Minibinder design against a DUF192 domain-containing protein from Candidatus Pacearchaeota

Target sequence, which may be one domain of the full protein: MKKKLIGLTLNGKKRNVEVFKVPWWYEGIGLMFQRRSKAKALIFEFRKPVSFKIHSFFVFFPFLAIWLNSKNKVIYSRVINPFNFGFSPSEKFVKLIEIPFNKSYDFLEFPSSKRKI

Starting binder, a minibinder of 73 residues: DDPPDWFYDEAFLEALMEASEKGPKPFIKALKKKRARLLEMAEKKAKNEKERKLALDVAAFLQGMIERLEKEQ

Predicted starting complex, target first:
């Protein structure tokens, strides 16, 4: 259970977020089995660029998914609602962050539906 | 709808995170234990069909994970 402070730029605003680094094989569990109010932000780091789709089966609260490249740039971010079907960005990624929507993370400006304009 | 309280298994999550830090093999073992408990829940303790289906669906999801992880060893 290693904590990391990671800097993110979301909607043009820079924020620091404390995340828990978990091994890549934990990704299939993600935020499952956690109560919304107690869920912690997770980071998954892969050895090489990947393109697999994520899903939110058995996660009963929304979370923000953030995909990063090897240079730690955010390549995409998306709110994932419960029981959503697989999603991936068009670009390969090496890191994935999952931030639950709860009081611990209210300070973040979560993106709304992007490109609504 | 919120899941039943037995879904929020803090003891399991603690055991799972501890096992995951030791390697993929202990992580897989913890998943197998949880799957077995979910199957028992579905057979003997579920209060209605909705709870039985949830337990079976999560058990099936865990089995898929276990199979993928064992293949990657």
């Amino acid at each position: 259970m290693k904590k990391k402070l990671i800097g993110l730029t979301l909607n043009g605003k820079k924020r620091n977020v404390e995340v828990f680094k978990v091994p890549w094989w934990y990704e299939g569990i993600g935020l499952m089995f956690q109560r919304r109010s107690k869920a912690k932000a997770l980071i998954f780091e892969f050895r090489k660029p990947v393109s697999f789709k994520i899903h939110s089966f058995f996660v009963f609260f929304p979370f923000l998914a953030i995909w990063l490249n090897s240079k730690n740039k955010v390549i995409y971010s998306r709110v994932i609602n419960p029981f959503n079907f697989g999603f991936s960005p068009s670009e390969k990624f090496v890191k994935l962050i999952e931030i639950p929507f709860n009081k611990s993370y209210d300070f973040l400006e979560f993106p709304s539906s992007k490109r609504k304009i | 709808d919120d899941p039943p309280d037995w879904f929020y298994d803090e003891a399991f999550l603690e055991a799972l995170m501890e096992a995951s830090e030791k390697g993929p093999k202990p992580f897989i073992k913890a998943l197998k234990k949880k799957r077995a408990r979910l199957l028992e829940m579905a057979e003997k303790k579920a209060k209605n069909e909705k709870e039985r289906k949830l337990a079976l669906d999560v058990a099936a999801f865990l089995q898929g994970m276990i199979e993928r992880l064992e293949k990657e060893q």

Every structure and every effect on binding described here comes from a computer prediction; nothing has been measured in a laboratory. Whether any of these designs really binds is unknown.

The target surface facing the binder is rich in aromatic and other greasy side chains. The target's W25, Y26, G28 and I29 lie on a helix, while its M32, F33, H55, F58 and F60 sit in loops. Around this patch are polar and positively charged groups, notably the target's Q34, R35 and K38. The binder meets the site with an N-terminal loop and three helices. In the starting model, the loop residues P3 and F7 and the helix 3 residues L54, V58 and F61 cover the target's phenylalanines. From helix 2, P24 and F27 lie against the W25 and Y26 region. Two acids, D5 and E10, form salt bridges with R35 and K38. In each round below, one or two mutations are made to the current baseline, which is the best-ranked design so far.

Round 1. The mutation is V58K. V58 sits on helix 3 of the binder, where its small greasy side chain rests against the target's F33 and F58. The variant ranks far worse, and the baseline is unchanged. The model cannot place the lysine with any confidence, so its contacts cannot be described. The likely problem is charge: a lysine has little to gain among phenylalanines.

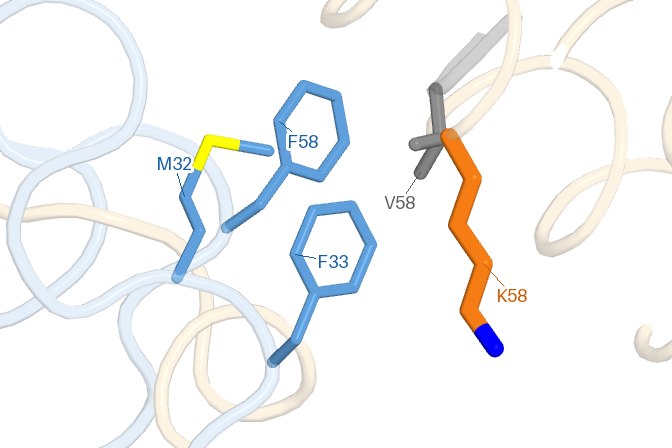
V58K on the binder, with the old side chain in gray, the new one in orange, and the target's M32, F33 and F58 in blue. Dashes in these pictures mark polar contacts in a single prediction; the text counts only contacts that most of the models share.

Round 2. The mutation is D9Y, in the binder's loop just before helix 1. D9 makes only a marginal contact with the target's F33. The change is predicted to be strongly deleterious, so the baseline stays. Y9 finds no lasting partner on the target, and neighbors are disturbed: the binder's F7 loses F58, L13 loses Q34 and L16 loses Y26. Perhaps the bulky ring shifts the segment around it, though the contacts alone do not prove this.

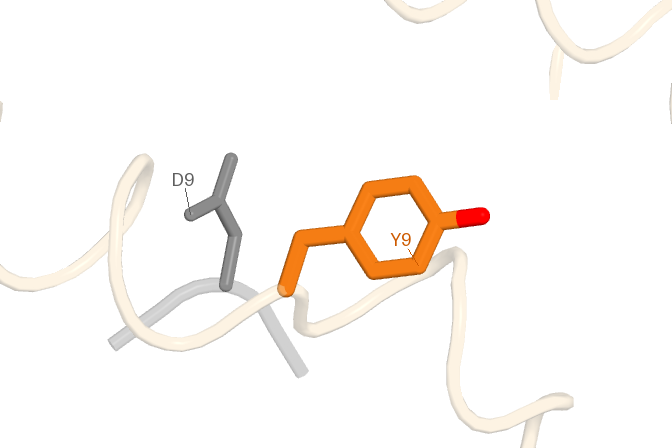
D9Y on the binder, where no target residue is close enough to be drawn.

Round 3. The mutation is P24F. P24 lies on helix 2 of the binder and touches the target's W25. With phenylalanine there, the design ranks worse, and P24 is kept. F24 does reach both W24 and W25 on the target, but the binder's L31 loses its contact with I29. A likely reading is that the larger ring gains locally while upsetting the fit nearby.

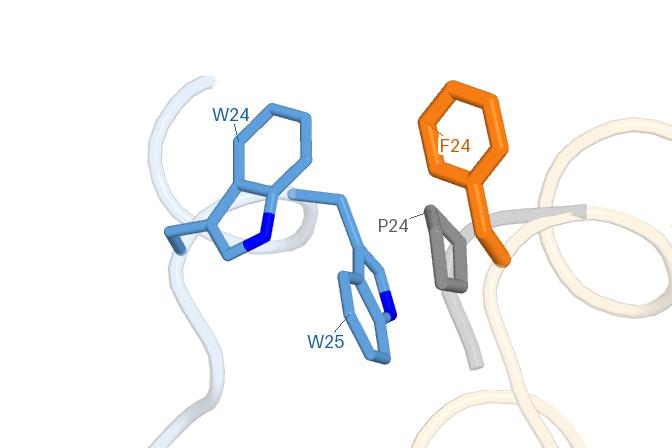
P24F on the binder, beside the target's W24 and W25.

Round 4. Two mutations are made together, P3F/F27Y. P3, in the loop, covers the target's F60; F27, on helix 2, nestles against W25, Y26 and I29. The pair is predicted to be deleterious, and neither mutation is carried forward. F3 still covers F60. Y27 keeps W25 and Y26 and its side chain hydrogen-bonds to the backbone of W25, but it no longer meets I29. Tyrosine's polar hydroxyl may suit this greasy spot poorly, though the pair does not show which mutation does the harm.

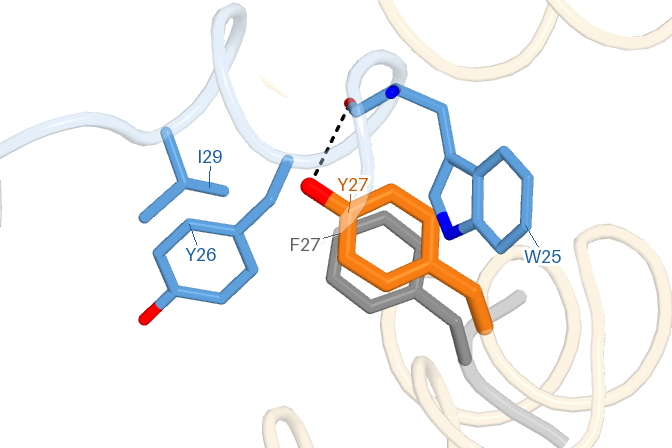
F27Y on the binder, beside the target's W25, Y26 and I29.

Round 5. The mutation is L13P, on helix 1 of the binder. L13 sits against the target's F33 and Q34. This variant ranks worse than the baseline, which stands. P13 keeps both neighbors, and the binder even gains a salt bridge from E10 to R35 and a contact from L62 to F33. The loss therefore probably lies in the helix itself, since proline fits poorly within one.

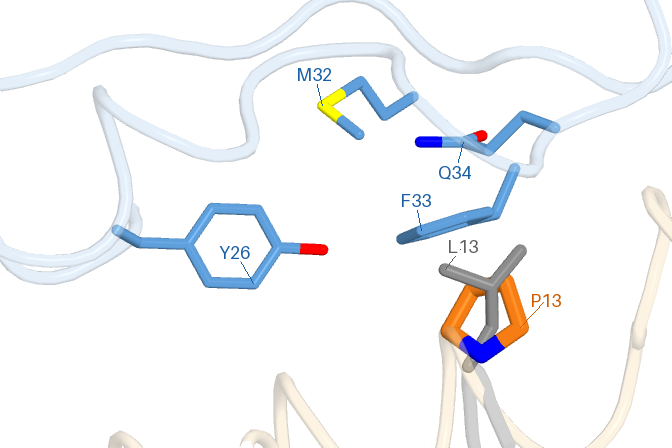
L13P on the binder, beside the target's Y26, M32, F33 and Q34.

Round 6. The mutation is P24Y, at the helix 2 position already tried with phenylalanine. P24 still touches only the target's W25. Tyrosine is predicted to be deleterious here too, and the proline remains. Y24 holds no lasting contact with the target, although the binder's L69 now reaches W24 and its F61 reaches G28. As with P24F, a big aromatic ring seems too bulky for this spot.

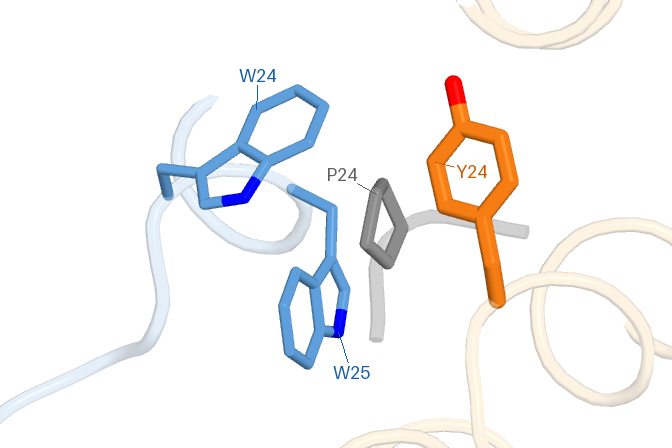
P24Y on the binder, beside the target's W24 and W25.

Round 7. The mutation is F7L, in the binder's loop. F7 fits among three target phenylalanines: F33, F58 and F60. The leucine version ranks worse, leaving the baseline as it was. L7 keeps F33 and F60 but loses F58, and the binder's L54 loses F58 as well. Leucine is smaller and has no aromatic ring, so it probably fills this space less well.

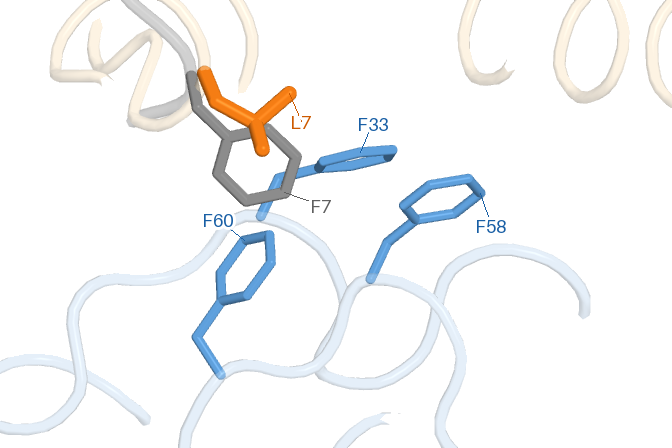
F7L on the binder, beside the target's F33, F58 and F60.

Round 8. The mutations are P3A/F7N, both in the loop. P3 covers the target's F60, and F7 touches F33, F58 and F60. Together they are predicted to be deleterious, and neither is kept. A3 still meets F60, but N7 holds only F60, and the binder's D5 loses its salt bridge with R35. A small polar asparagine is a likely poor match for an aromatic cluster, although the share owed to P3A is unknown.

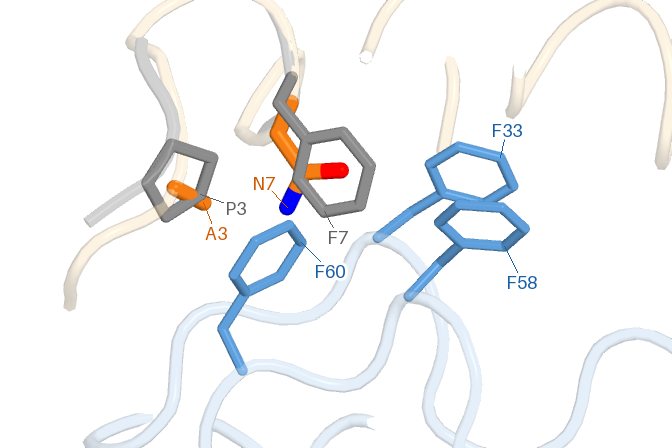
P3A/F7N on the binder, beside the target's F33, F58 and F60.

Round 9. The mutations are D5E/D57E. D5, in the loop, forms a salt bridge with the target's R35; D57, on helix 3, lies against F58. The prediction calls the pair neutral: it ranks about level with the baseline, which is retained. E5 keeps the salt bridge and E57 keeps F58. Glutamate carries the same charge on a slightly longer side chain, which probably explains why so little changes.

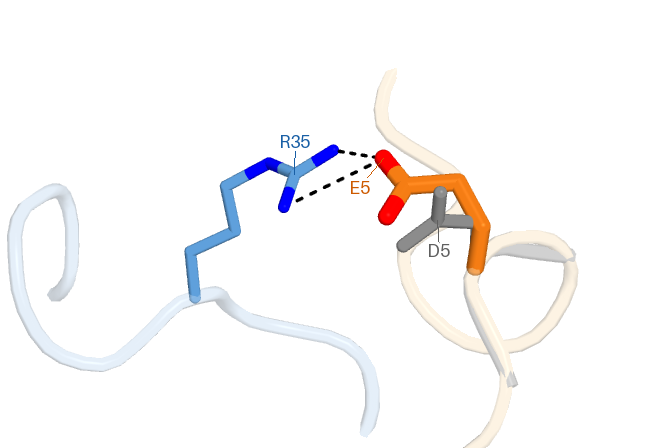
D5E on the binder, beside the target's R35.

Round 10. The mutation is M65I, on helix 3. M65 touches the target's G28 and I29. The isoleucine variant ranks better and becomes the new baseline, so I65 is carried forward. I65 meets the same two residues, so its own contacts do not explain the gain. Elsewhere, the binder's Y8 now reaches F33, and S20 gains a hydrogen bond to W25 and a contact with Y26; these may contribute.

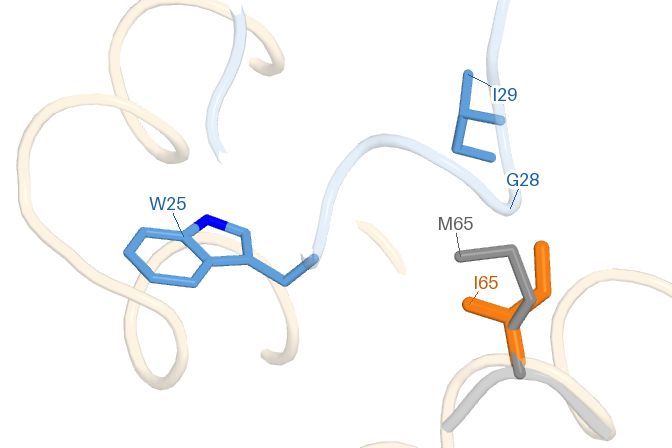
M65I on the binder, beside the target's W25, G28 and I29.

Round 11. The mutations are F12Q/F27L. F12, on helix 1, touches the target's F33; F27, on helix 2, rests on W25, Y26 and I29. The pair is predicted to be beneficial, and both mutations join the baseline alongside I65. Q12 has no lasting contact with the target, while L27 keeps all three of its neighbors. The binder's L16 moves from Y26 and I29 to F33. Leucine evidently preserves the greasy contact at 27, but the gain cannot be assigned to either mutation.

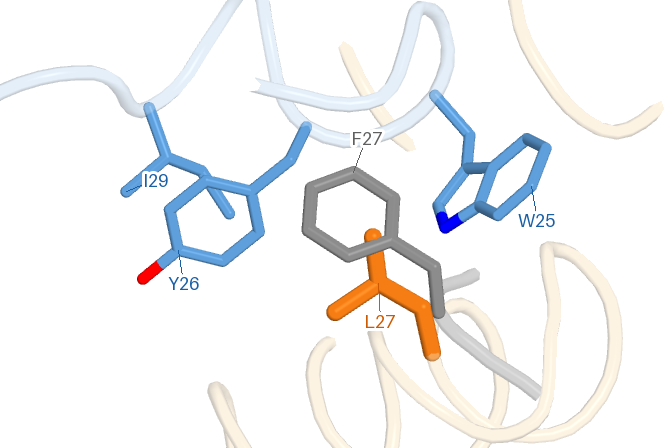
F27L on the binder, beside the target's W25, Y26 and I29.

Round 12. The mutations are P3F/Q63D. P3 covers the target's F60, while Q63, on helix 3, touches nothing on the target. The double mutant ranks far worse, and the baseline holds. F3 now reaches F58 as well as F60, D63 still touches nothing, and the binder's L27 loses I29. These contacts do not account for so large a drop, and the two mutations cannot be separated.

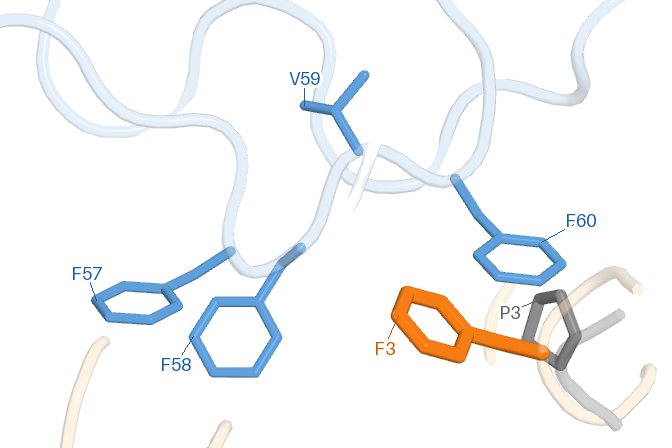
P3F on the binder, beside the target's F57, F58, V59 and F60.

Round 13. The mutations are R68A/L69Y, near the end of helix 3. R68 has no lasting contact with the target; L69 lies against W24 and W25. Predicted to be neutral, the pair ranks about the same, and the baseline is not replaced. A68 also touches nothing. Y69 gives up the packing against both tryptophans, but its side chain hydrogen-bonds to the backbone of W25. One interaction may roughly pay for the other.

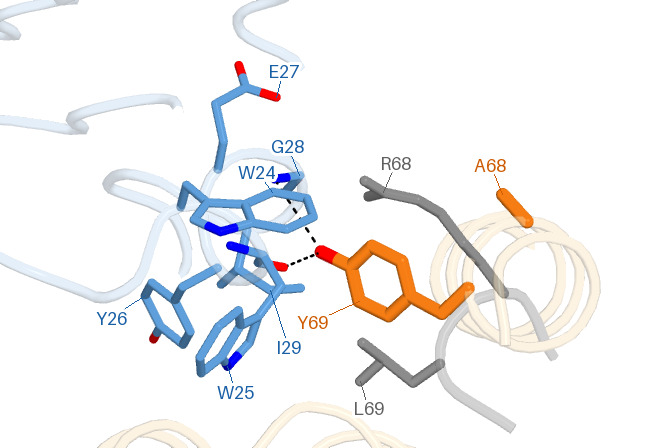
R68A/L69Y on the binder, beside the target's W24, W25, Y26, E27, G28 and I29.

Round 14. The mutation is L27M, on helix 2. L27, introduced in round 11, touches the target's W25, Y26 and I29. Methionine ranks better than leucine here, so M27 enters the baseline. It keeps W25 and Y26 but loses I29, while the binder's P24 now reaches W24 too. Methionine's long, flexible, greasy side chain may suit the uneven aromatic surface.

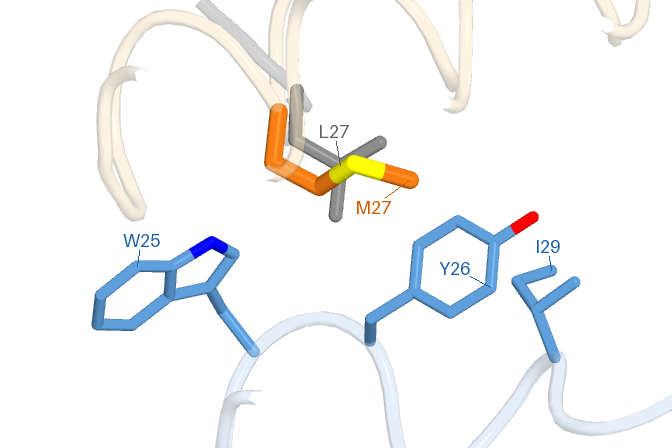
L27M on the binder, beside the target's W25, Y26 and I29.

Round 15. The mutations are Y8P/F61I. Y8, in the loop, touches the target's F33, Q34 and R35; F61, on helix 3, reaches M32, H55, F57 and F58. The pair is predicted to be strongly deleterious and is dropped. P8 keeps only F33, I61 keeps only F58, and the binder's D5 loses its salt bridge with R35. Losing two large aromatic side chains probably uncovers much of the site, but the blame cannot be divided.

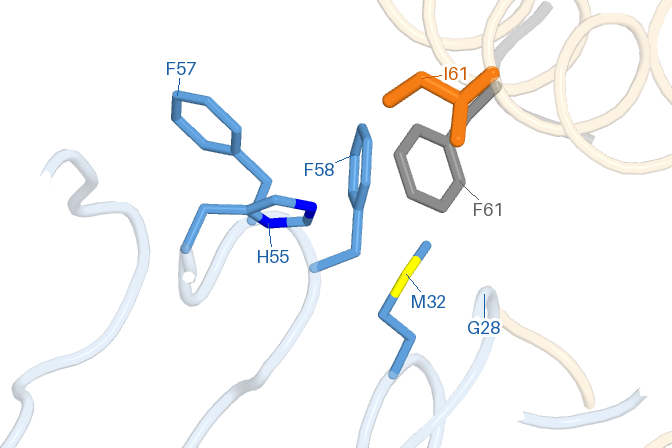
F61I on the binder, beside the target's G28, M32, H55, F57 and F58.

Round 16. The mutation is K34L, on helix 2. In the current baseline, K34 lies against the target's F33. The leucine variant ranks worse, and K34 stays. L34 still touches F33, and the binder's M17 gains Y26, so the contacts do not explain the result.

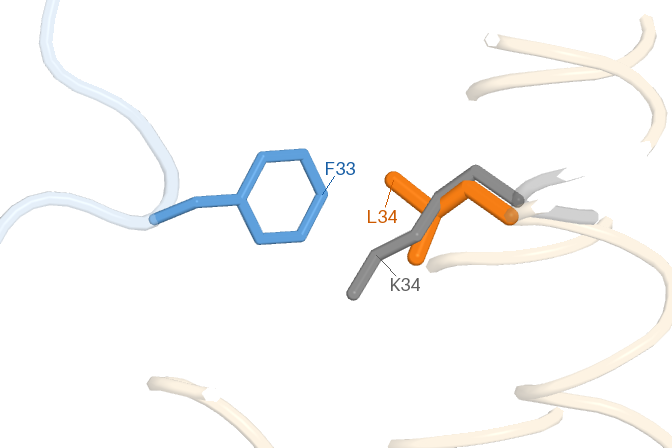
K34L on the binder, beside the target's F33.

Round 17. The mutation is F7Y, back at the loop position among the target's F33, F58 and F60. Its predicted effect is neutral: the variant ranks about the same, and F7 is retained. Y7 keeps all three neighbors, and its side chain adds hydrogen bonds to the backbone of F33 and F58. The aromatic ring is preserved, which probably explains the tolerance; the cost of burying a hydroxyl may offset the added bonds.

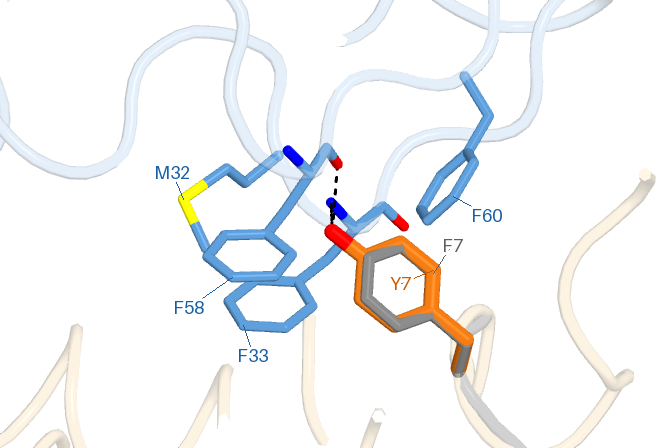
F7Y on the binder, beside the target's M32, F33, F58 and F60.

Round 18. The mutations are Y8S/E10Y. Y8 touches the target's F33, Q34 and R35, and E10, on helix 1, forms a salt bridge with K38. The pair ranks worse, and the baseline stands. S8 hydrogen-bonds through its side chain to the backbone of F33 and through its own backbone to R35, but the packing on F33 and Q34 is gone. Y10 rests on R35 and K38 without the salt bridge. Loss of the acid's charge is a plausible cause, though the pair leaves this open.

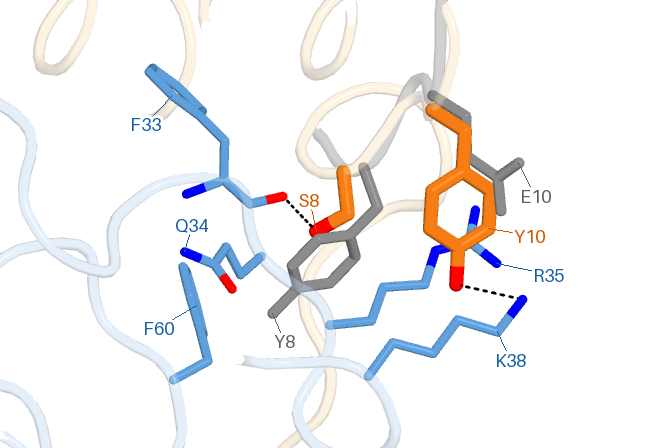
Y8S/E10Y on the binder, beside the target's F33, Q34, R35, K38 and F60.

The best design overall is the baseline set in round 14, which carries F12Q, F27M and M65I relative to the start. It is predicted to rank far better than the starting design, and its interface is modelled with confidence.

Final binder: DDPPDWFYDEAQLEALMEASEKGPKPMIKALKKKRARLLEMAEKKAKNEKERKLALDVAAFLQGIIERLEKEQ

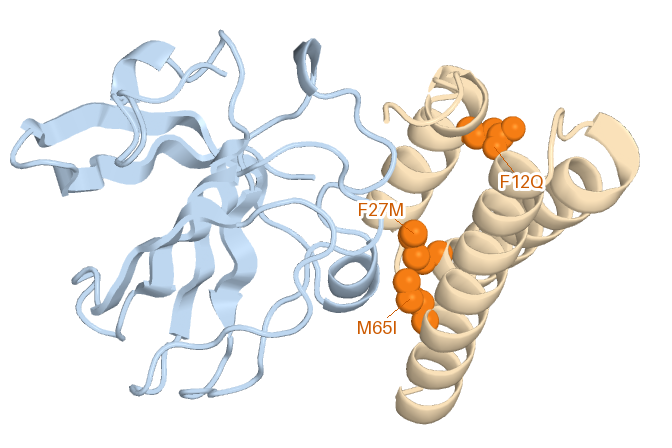
The whole final complex, with the target in pale blue, the binder in pale orange, and the side chains that differ from the start as orange spheres.

What this target wants from a binder, as far as the predictions show, is a greasy, well-fitted surface with acids at its edge. In the loop, they favor an aromatic side chain at position 7, among the target's F33, F58 and F60: tyrosine is tolerated, leucine is worse, and asparagine fares worse alongside P3A. Position 5 should stay acidic to face R35, where glutamate appears to serve as well as aspartate. An acid at position 10 suits K38, though its replacement was tested only together with Y8S. Y8 and F61 also look worth keeping, but each was changed only in a pair.

On the helices, the predictions favor a flexible, greasy side chain at position 27, against W25 and Y26, with methionine ahead of leucine. They favor isoleucine at 65, near G28, and a compact proline at 24, where both large aromatics rank worse. Position 58 should avoid lysine's charge against F33 and F58, and position 13 should avoid proline within its helix. K34 is better left alone than made leucine, for reasons the contacts do not show. P3 is best kept for now: each of its replacements came in a losing pair, so its own role is unsettled. The broader lesson is that an added contact or hydrogen bond does not ensure a better predicted binder; the fit of the whole interface matters too.